Side-chain changes in a minibinder for a sigma-70 factor

The binder covered a mostly helical surface of the RNA polymerase sigma-70 factor from Carboxylicivirga, where aliphatic and aromatic side chains lay among charged ones. The target sequence may represent a single domain. All structures and all gains, losses and ties in binding were computed, not measured.

Target sequence: MKANKALVNKLAKGDIRAFDQLFEQYSQRLYAFAFKYLKSEVEAEGLVQEVFIKIWNKRQQLNADKSFHSYLFTIAFNQVKKHFEKRQVIHNMVDVLAPDIADDSTEKGILYRSILHQVIDLLNELPEKKRKIFEMSRFQGLPSKEIAKNIGLAPKTVDNQISEVIHYLKERVDISDIAVVLMIFMMY

Starting binder, 67 residues: LNEFFEGFSPEELFALVFDVFFRYIESALDGDPDSFSELTRNFRKMFILLDLYFMLRGEDEDEEEDD

Backbone model:
């Protein structure tokens, strides 16, 4: 921790040796994090490279008084989120998350699964085309223009369909249930 | 409980979740790889729940990563 402060100060000044030392210190941990979440060696290696490229590009904005760990893993988590959204293009939410749902018997996992099943059940009550549009947007992370191209609709029509699904869910899902489960995960 | 979350912007709640995540990461990085795997699965679930929460609250377009 204290050694990191000195390296971060040097990195902020453009010291390539400090960059290399921070890379050596964190790259394996970051790879392990990325691999466990992405389950792909190629994507995990790519994420490590992308994170450190971003750190180098923004090095002058680094604050050595703040945790470098926190900054590093903030970037990493955002990159994992993006890769997760890309991976969901191929599969619906149930197919991608099914191992986690099936294998998690903890109290937290049961509560999480209950929320997901409620949302999935509500989405399954929608016309198939509307449901697929929502899934492409929210679970697969596709932009409306790409969805429109795939479905043969105007992008504004896709946006309207997504908004209708969101309103449908707002009427039927108690947001307090989601907040409670989220709080339980944050505490444990 | 819901009032607690309603007082935060999407960016503030995202930062709060990351602060919790980083505390767990720091405690786990010197530990067993299996402990790290469980931690990351839990944070994936927290992220999904947070995304659902903001979508239903009506603040789903603010998840830019360059902040």
């Amino acid at each position: 921790m204290k050694a990191n402060k000195a390296l971060v100060n040097k990195l902020a000044k453009g010291d390539i040796r400090a960059f290399d030392q921070l890379f050596e210190q964190y790259s394996q941990r970051l790879y392990a994090f990325a691999f466990k979440y992405l389950k792909s060696e190629v994507e995990a290696e790519g994420l490590v490279q992308e994170v450190f490229i971003k750190i180098w590009n923004k090095r002058q904005q680094l604050n050595a008084d703040k945790s470098f760990h926190s900054y590093l893993f903030t970037i990493a988590f955002n990159q994992v989120k993006k890769h997760f959204e890309k991976r969901q293009v191929i599969h619906n939410m149930v197919d991608v998350l099914a191992p986690d749902i099936a294998d998690d018997s903890t109290e937290k996992g049961i509560l999480y699964r209950s929320i997901l099943h409620q949302v999935i059940d509500l989405l399954n009550e929608l016309p198939e085309k509307k449901r697929k549009i929502f899934e492409m947007s929210r679970f697969q992370g596709l932009p409306s223009k790409e969805i429109a191209k795939n479905i043969g609709l105007a992008p504004k029509t896709v946006d309207n369909q997504i908004s209708e699904v969101i309103h449908y869910l707002k009427e039927r899902v108690d947001i307090s249930d989601i907040a409670v489960v989220l709080m339980i995960f944050m505490m444990y | 409980l819901n009032e607690f979350f309603e007082g935060f912007s999407p960016e503030e709640l995202f930062a709060l979740v990351f602060d919790v995540f980083f505390r767990y990461i720091e405690s786990a990085l010197d530990g067993d790889p299996d402990s790290f795997s469980e931690l990351t699965r839990n944070f994936r679930k927290m992220f999904i729940l947070l995304d659902l929460y903001f979508m239903l609250r009506g603040e789903d377009e603010d998840e830019e990563e360059d902040d």

In the starting model, the binder's first and third helices lay against target residues I175 to M186, and its second helix reached F33 and F77. Each design was made from and compared with the parent, the best design up to that point. Changed positions always refer to the binder.

The design with Y to R at position 24 was predicted to bind more avidly than the parent. In the second helix, tyrosine had only grazed target Y188. Arginine lay against M186 and Y188 and hydrogen-bonded to the backbone of F185 and M186, while the binder shifted and its N42 met F185. The new hydrogen bonds plausibly anchored it, and this design became the parent.

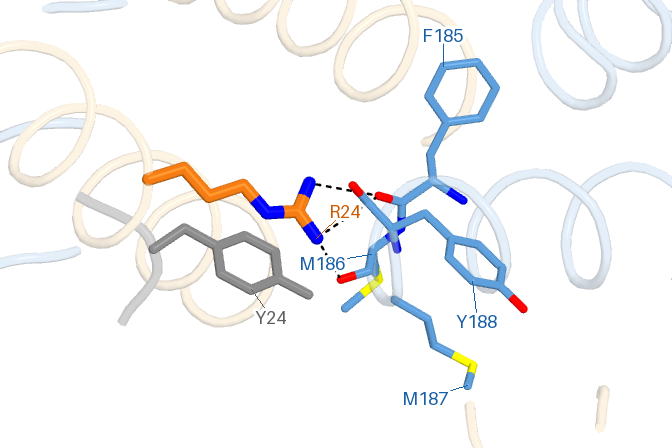
Y to R at position 24 near target F185, M186 and Y188, with the old side chain gray, the new one orange and target residues blue. The close-ups each come from a single predicted structure, whose polar contacts are dashed; the text goes by what most predictions agree on, which may be fewer bonds.

With M to I at position 55, predicted binding stayed level. This third-helix residue kept target F134 and R138 but lost I166, suggesting that the longer reach of methionine was dispensable.

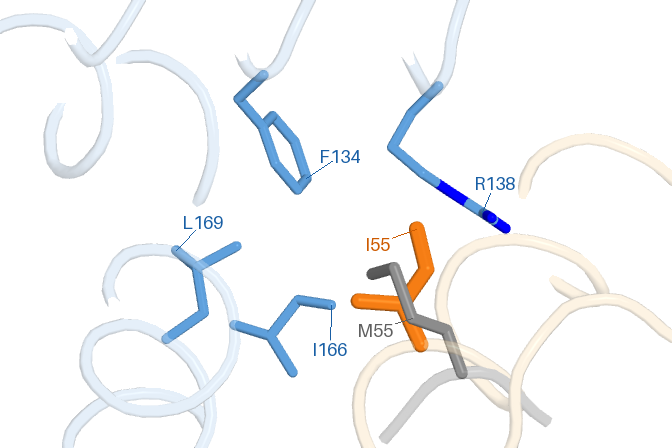
M to I at position 55, with target F134, R138 and I166.

Modeling suggested that I to V at position 48 did not change binding. The smaller third-helix side chain retained target Y112 and added M93. As the binder moved, its F14 gained target F77 and its R24 lost Y188, with no evident net benefit.

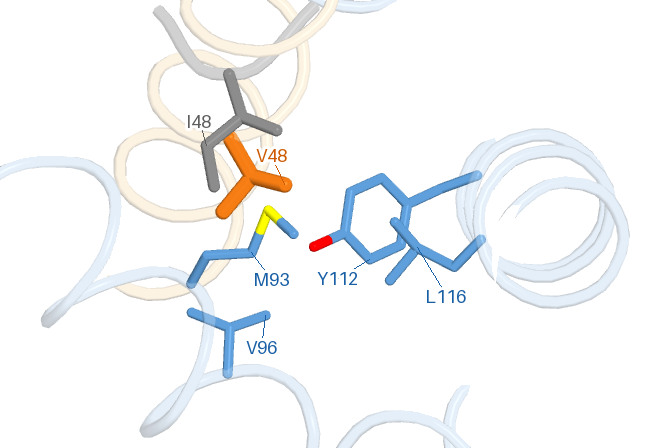
I to V at position 48, with target M93 and Y112.

A design combined L to M at position 1, F to Y at position 21 and K to R at position 45, and its affinity in silico was on par with the parent's. M1 kept target V180 and M183. Y21 exchanged a faint contact with Y37 for a hydrogen bond to the F185 backbone. R45 added a salt bridge with D100 to that with D104 but approached the positive R113, which may have offset the gain.

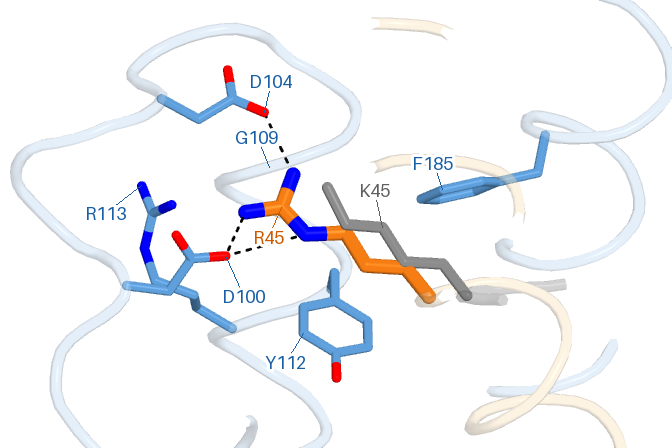
K to R at position 45, with target D100, D104, Y112 and R113.

Against the parent, D to E at position 19 ranked equally for predicted binding. Aspartate had no lasting partner, whereas the longer glutamate hydrogen-bonded to target S67 and S70 and touched H69. Such bonds may barely repay the cost of displacing water.

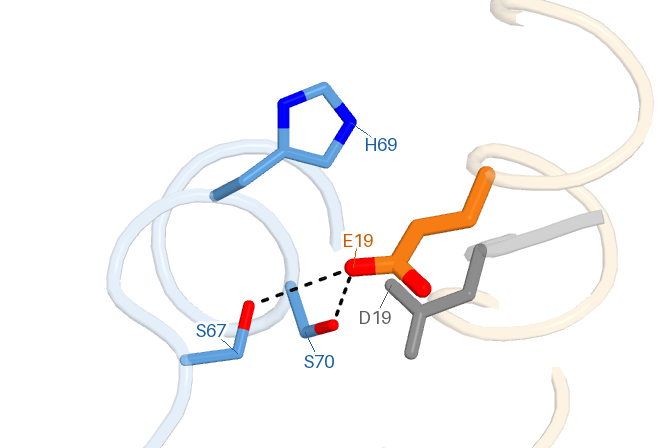
D to E at position 19, with target S67, H69 and S70.

Swapped into the parent, D to F at position 62 did not alter predicted binding. This previously unengaged position in the acidic tail met target N78, and binder E61 paired with R138 in a shifted arrangement, without apparent advantage.

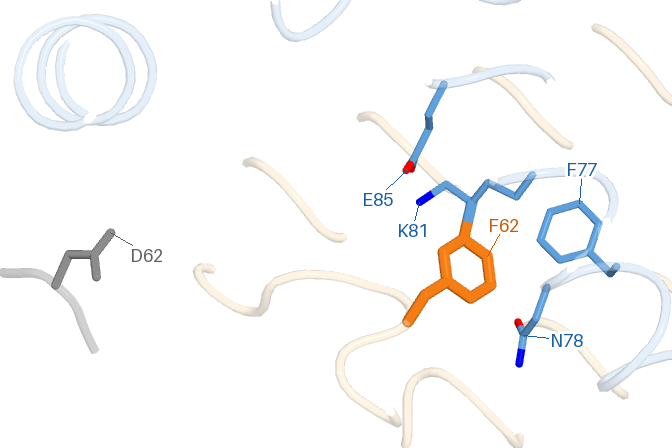
D to F at position 62 near target N78 and K81, with the old binder overlaid on the new pose.

The design with F to M at position 18 was likely to bind about as well as the parent. Methionine reached target F77 from the second helix, where the parent's phenylalanine had no persistent contact, but binder F5 lost M186. One hydrophobic contact seemed to replace another.

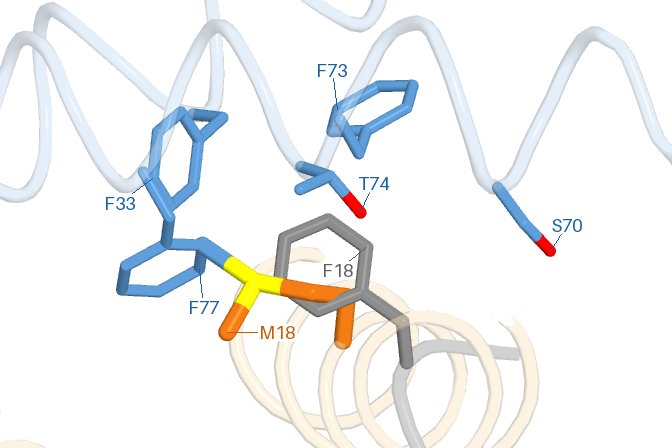
F to M at position 18, with target F73, T74 and F77.

Given R to F at position 44, computed binding held steady. Arginine had been unengaged in this parent, and the new ring met target Y37, an aromatic pairing that apparently added little.

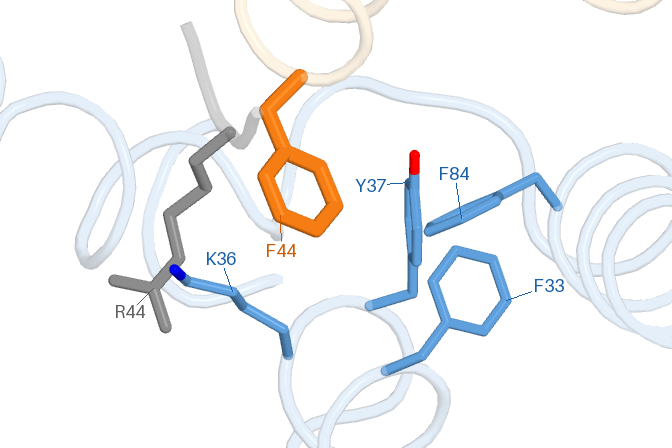
R to F at position 44, with target F33, K36 and Y37.

Modeling indicated that F to Y at position 5, D to M at position 51 and Y to Q at position 53 together greatly loosened binding. The binder could not be placed reliably. In the parent, F5 had rested on target A179, L182, M183 and M186, Y53 on I175 and A179, and D51 had skimmed R138. Greater polarity at positions 5 and 53 may have disturbed this hydrophobic patch, but no change was isolated.

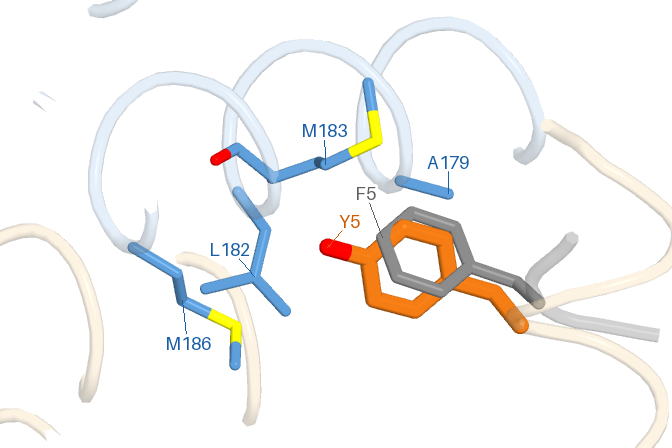
F to Y at position 5, with target A179, L182, M183 and M186.

Another design carried L to I at position 29, L to R at position 50, L to M at position 52 and Y to D at position 53, and its affinity in silico fell far below the parent's. No dependable complex emerged. L29 had been unengaged, but L50 had touched target L182, L52 had touched V119 and I178, and Y53 had covered I175 and A179. Charges against these nonpolar residues were a plausible cause, though the changes could not be separated.

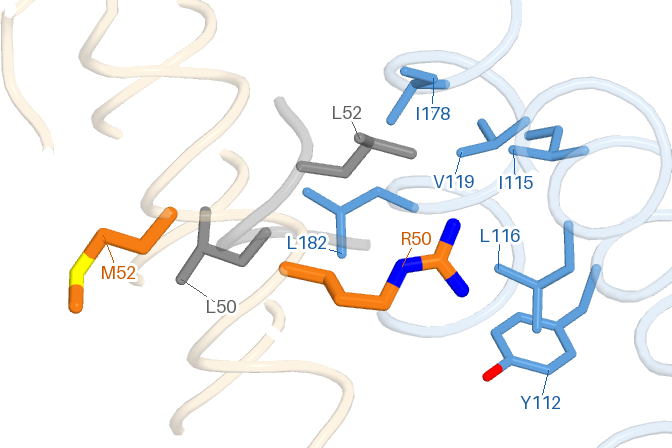
L to M at position 52 and L to R at position 50 near target V119, I178 and L182, overlaid on the earlier pose.

The combination of A to D at position 15, F to Q at position 47 and M to I at position 55 ranked above the parent for predicted binding. The binder repositioned, and two previously idle positions found partners. D15 formed a salt bridge with target K81, despite the nearby negative E85, and Q47 met V89. I55 kept R138 but lost F134 and I166. Isoleucine alone had been neutral, suggesting that the other changes, or the combination, mattered. All three were carried forward.

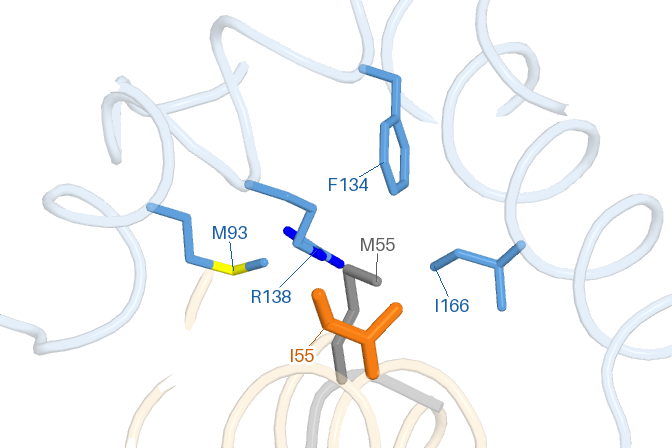
M to I at position 55 near target F134, R138 and I166, with the old binder overlaid on the new pose.

Introduced into this parent, L to M at position 56 left predicted binding unaltered. Methionine retained target L169, K170, V173 and I175 but gave up I178 and a backbone hydrogen bond to K170. Neighboring binder residues gained some contacts and lost others, and the site seemed to accept either hydrophobic chain.

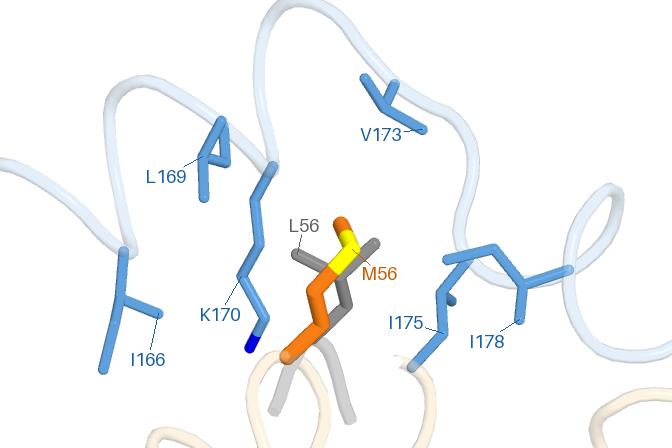
L to M at position 56, with target L169, K170, V173 and I175.

The design with L to P at position 1 was expected to bind more avidly than the parent. Leucine had touched target V180, and proline touched both A179 and V180. Its compact, rigid ring may have fitted this nonpolar surface more closely. This design became the parent.

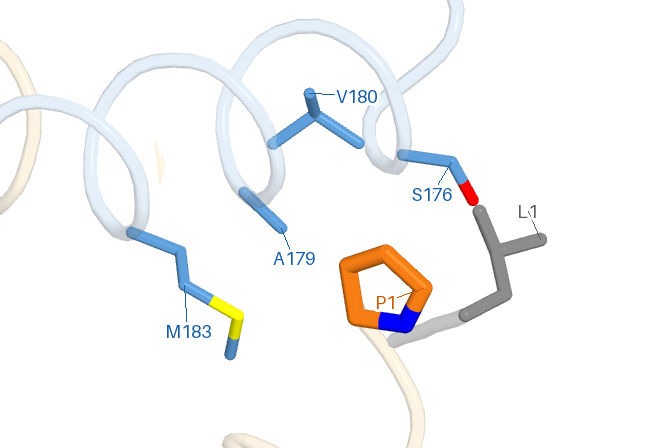
L to P at position 1, with target A179, V180 and M183.

With D to F at position 62 in this background, predicted binding stayed level. The ring only brushed target D159, a different partner from before, suggesting that the tail had no settled site. Elsewhere, binder T40 and F43 gained target K36 and Y37.

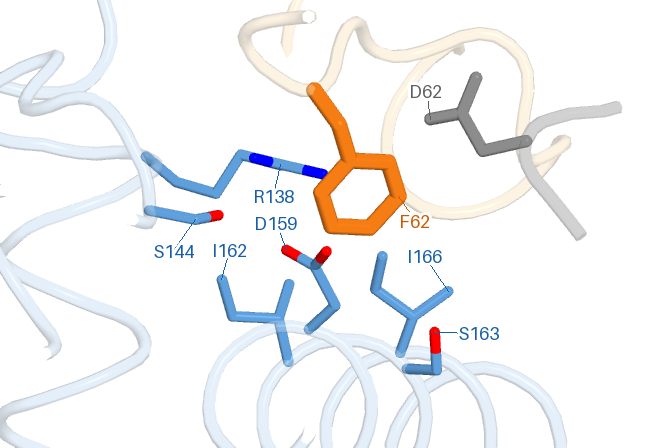
D to F at position 62 near target D159, with the old binder overlaid on the new pose.

Modeling suggested that N to H at position 2, I to L at position 25, D to M at position 51 and D to F at position 62 jointly tightened binding. H2 rested on target I175, which asparagine had only grazed. L25 kept Y37 but lost F33, M51 met F139 in place of I90, and F62 remained unengaged. Binder P1 also gained M183, while L16 and Q47 lost contacts. Better nonpolar packing at positions 2 and 51 was plausible but not isolated. All four changes entered the parent.

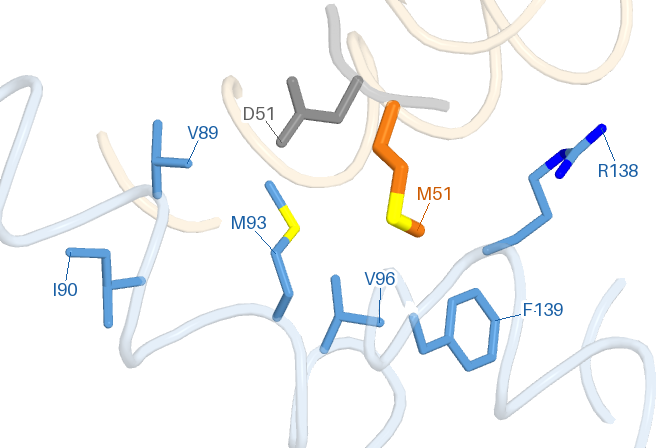
D to M at position 51, with target I90, R138 and F139.

With I to L at position 55, affinity in silico declined relative to the parent. Leucine added target I166 to F134 and R138, but the binder moved and its F18 lost F84. The extra local contact may have come at the expense of the overall fit.

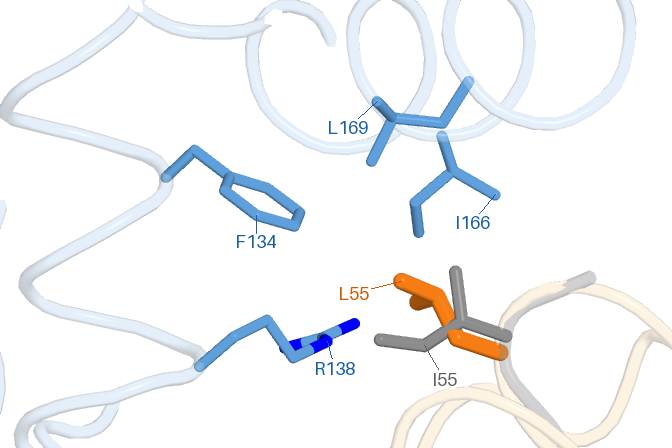
I to L at position 55 near target F134, R138 and I166, with the old binder overlaid on the new pose.

A design with H to N at position 2, I to V at position 48 and I to M at position 55 ranked below the parent for predicted binding. Position 2 traded target I175 for S176, position 48 traded V96 for M93, and M55 reached I166. The binder shifted, its P1 losing A179 and M183 and its F14 losing E85. The changes at 48 and 55 had each been neutral earlier, which pointed to position 2 without establishing it.

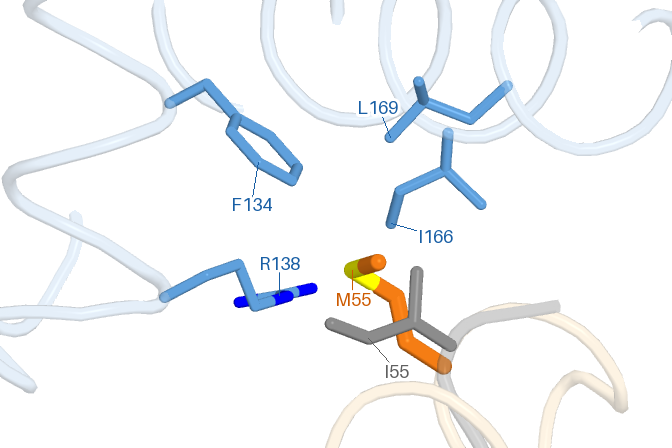
I to M at position 55 near target F134, R138 and I166, with the old binder overlaid on the new pose.

Placed in the parent, L to E at position 52 severely impaired predicted binding. Leucine had sat against target V119 and I178, and with glutamate no credible complex was obtained. Burying a carboxylate between aliphatic side chains was probably too costly.

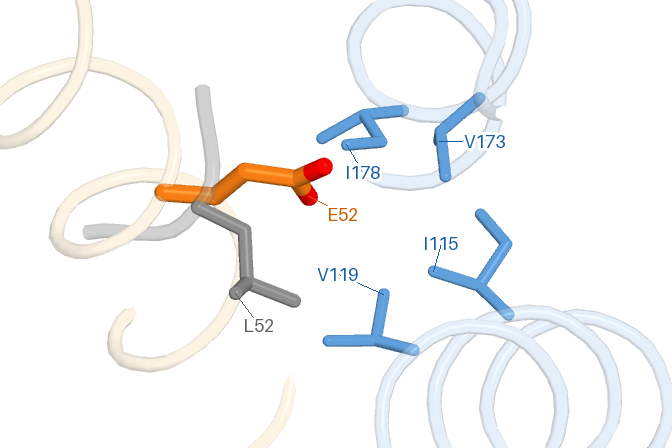
L to E at position 52 near target V119 and I178, overlaid on the earlier pose.

The best design overall carried P1, H2, D15, R24, L25, Q47, M51, I55 and F62. It was predicted to bind far better than the starting binder, and its interface was modeled with confidence.

Final binder: PHEFFEGFSPEELFDLVFDVFFRRLESALDGDPDSFSELTRNFRKMQILLMLYFILRGEDEFEEEDD

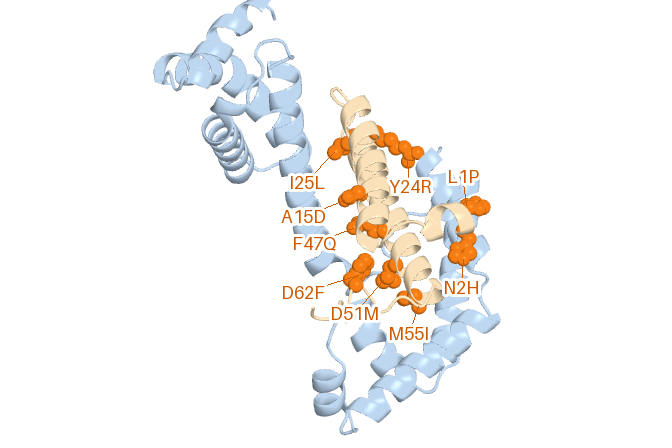
The final complex, with the target pale blue, the binder pale orange and side chains differing from the start as orange spheres.

The predictions favored a hydrophobic core against target I175 to M186 and nearby Y112 and V119, supplied by binder F5, M46, L49, L52, Y53 and L56. Binder F18, F21 and F22 covered an aromatic patch around target F33, Y37, F77 and F84, though these contacts varied between models. Single changes supported proline at position 1, arginine at 24 to bond with the target backbone, and isoleucine over leucine at 55. H2, M51 and the salt bridge from D15 to target K81 were supported only in combination.

The predictions disfavored a negative charge at position 52 and, less certainly, added polarity or charge at positions 5, 50 and 53. Extra contacts at positions 19, 44 and 62 brought no computed benefit, nor did reaching from position 55 toward target I166.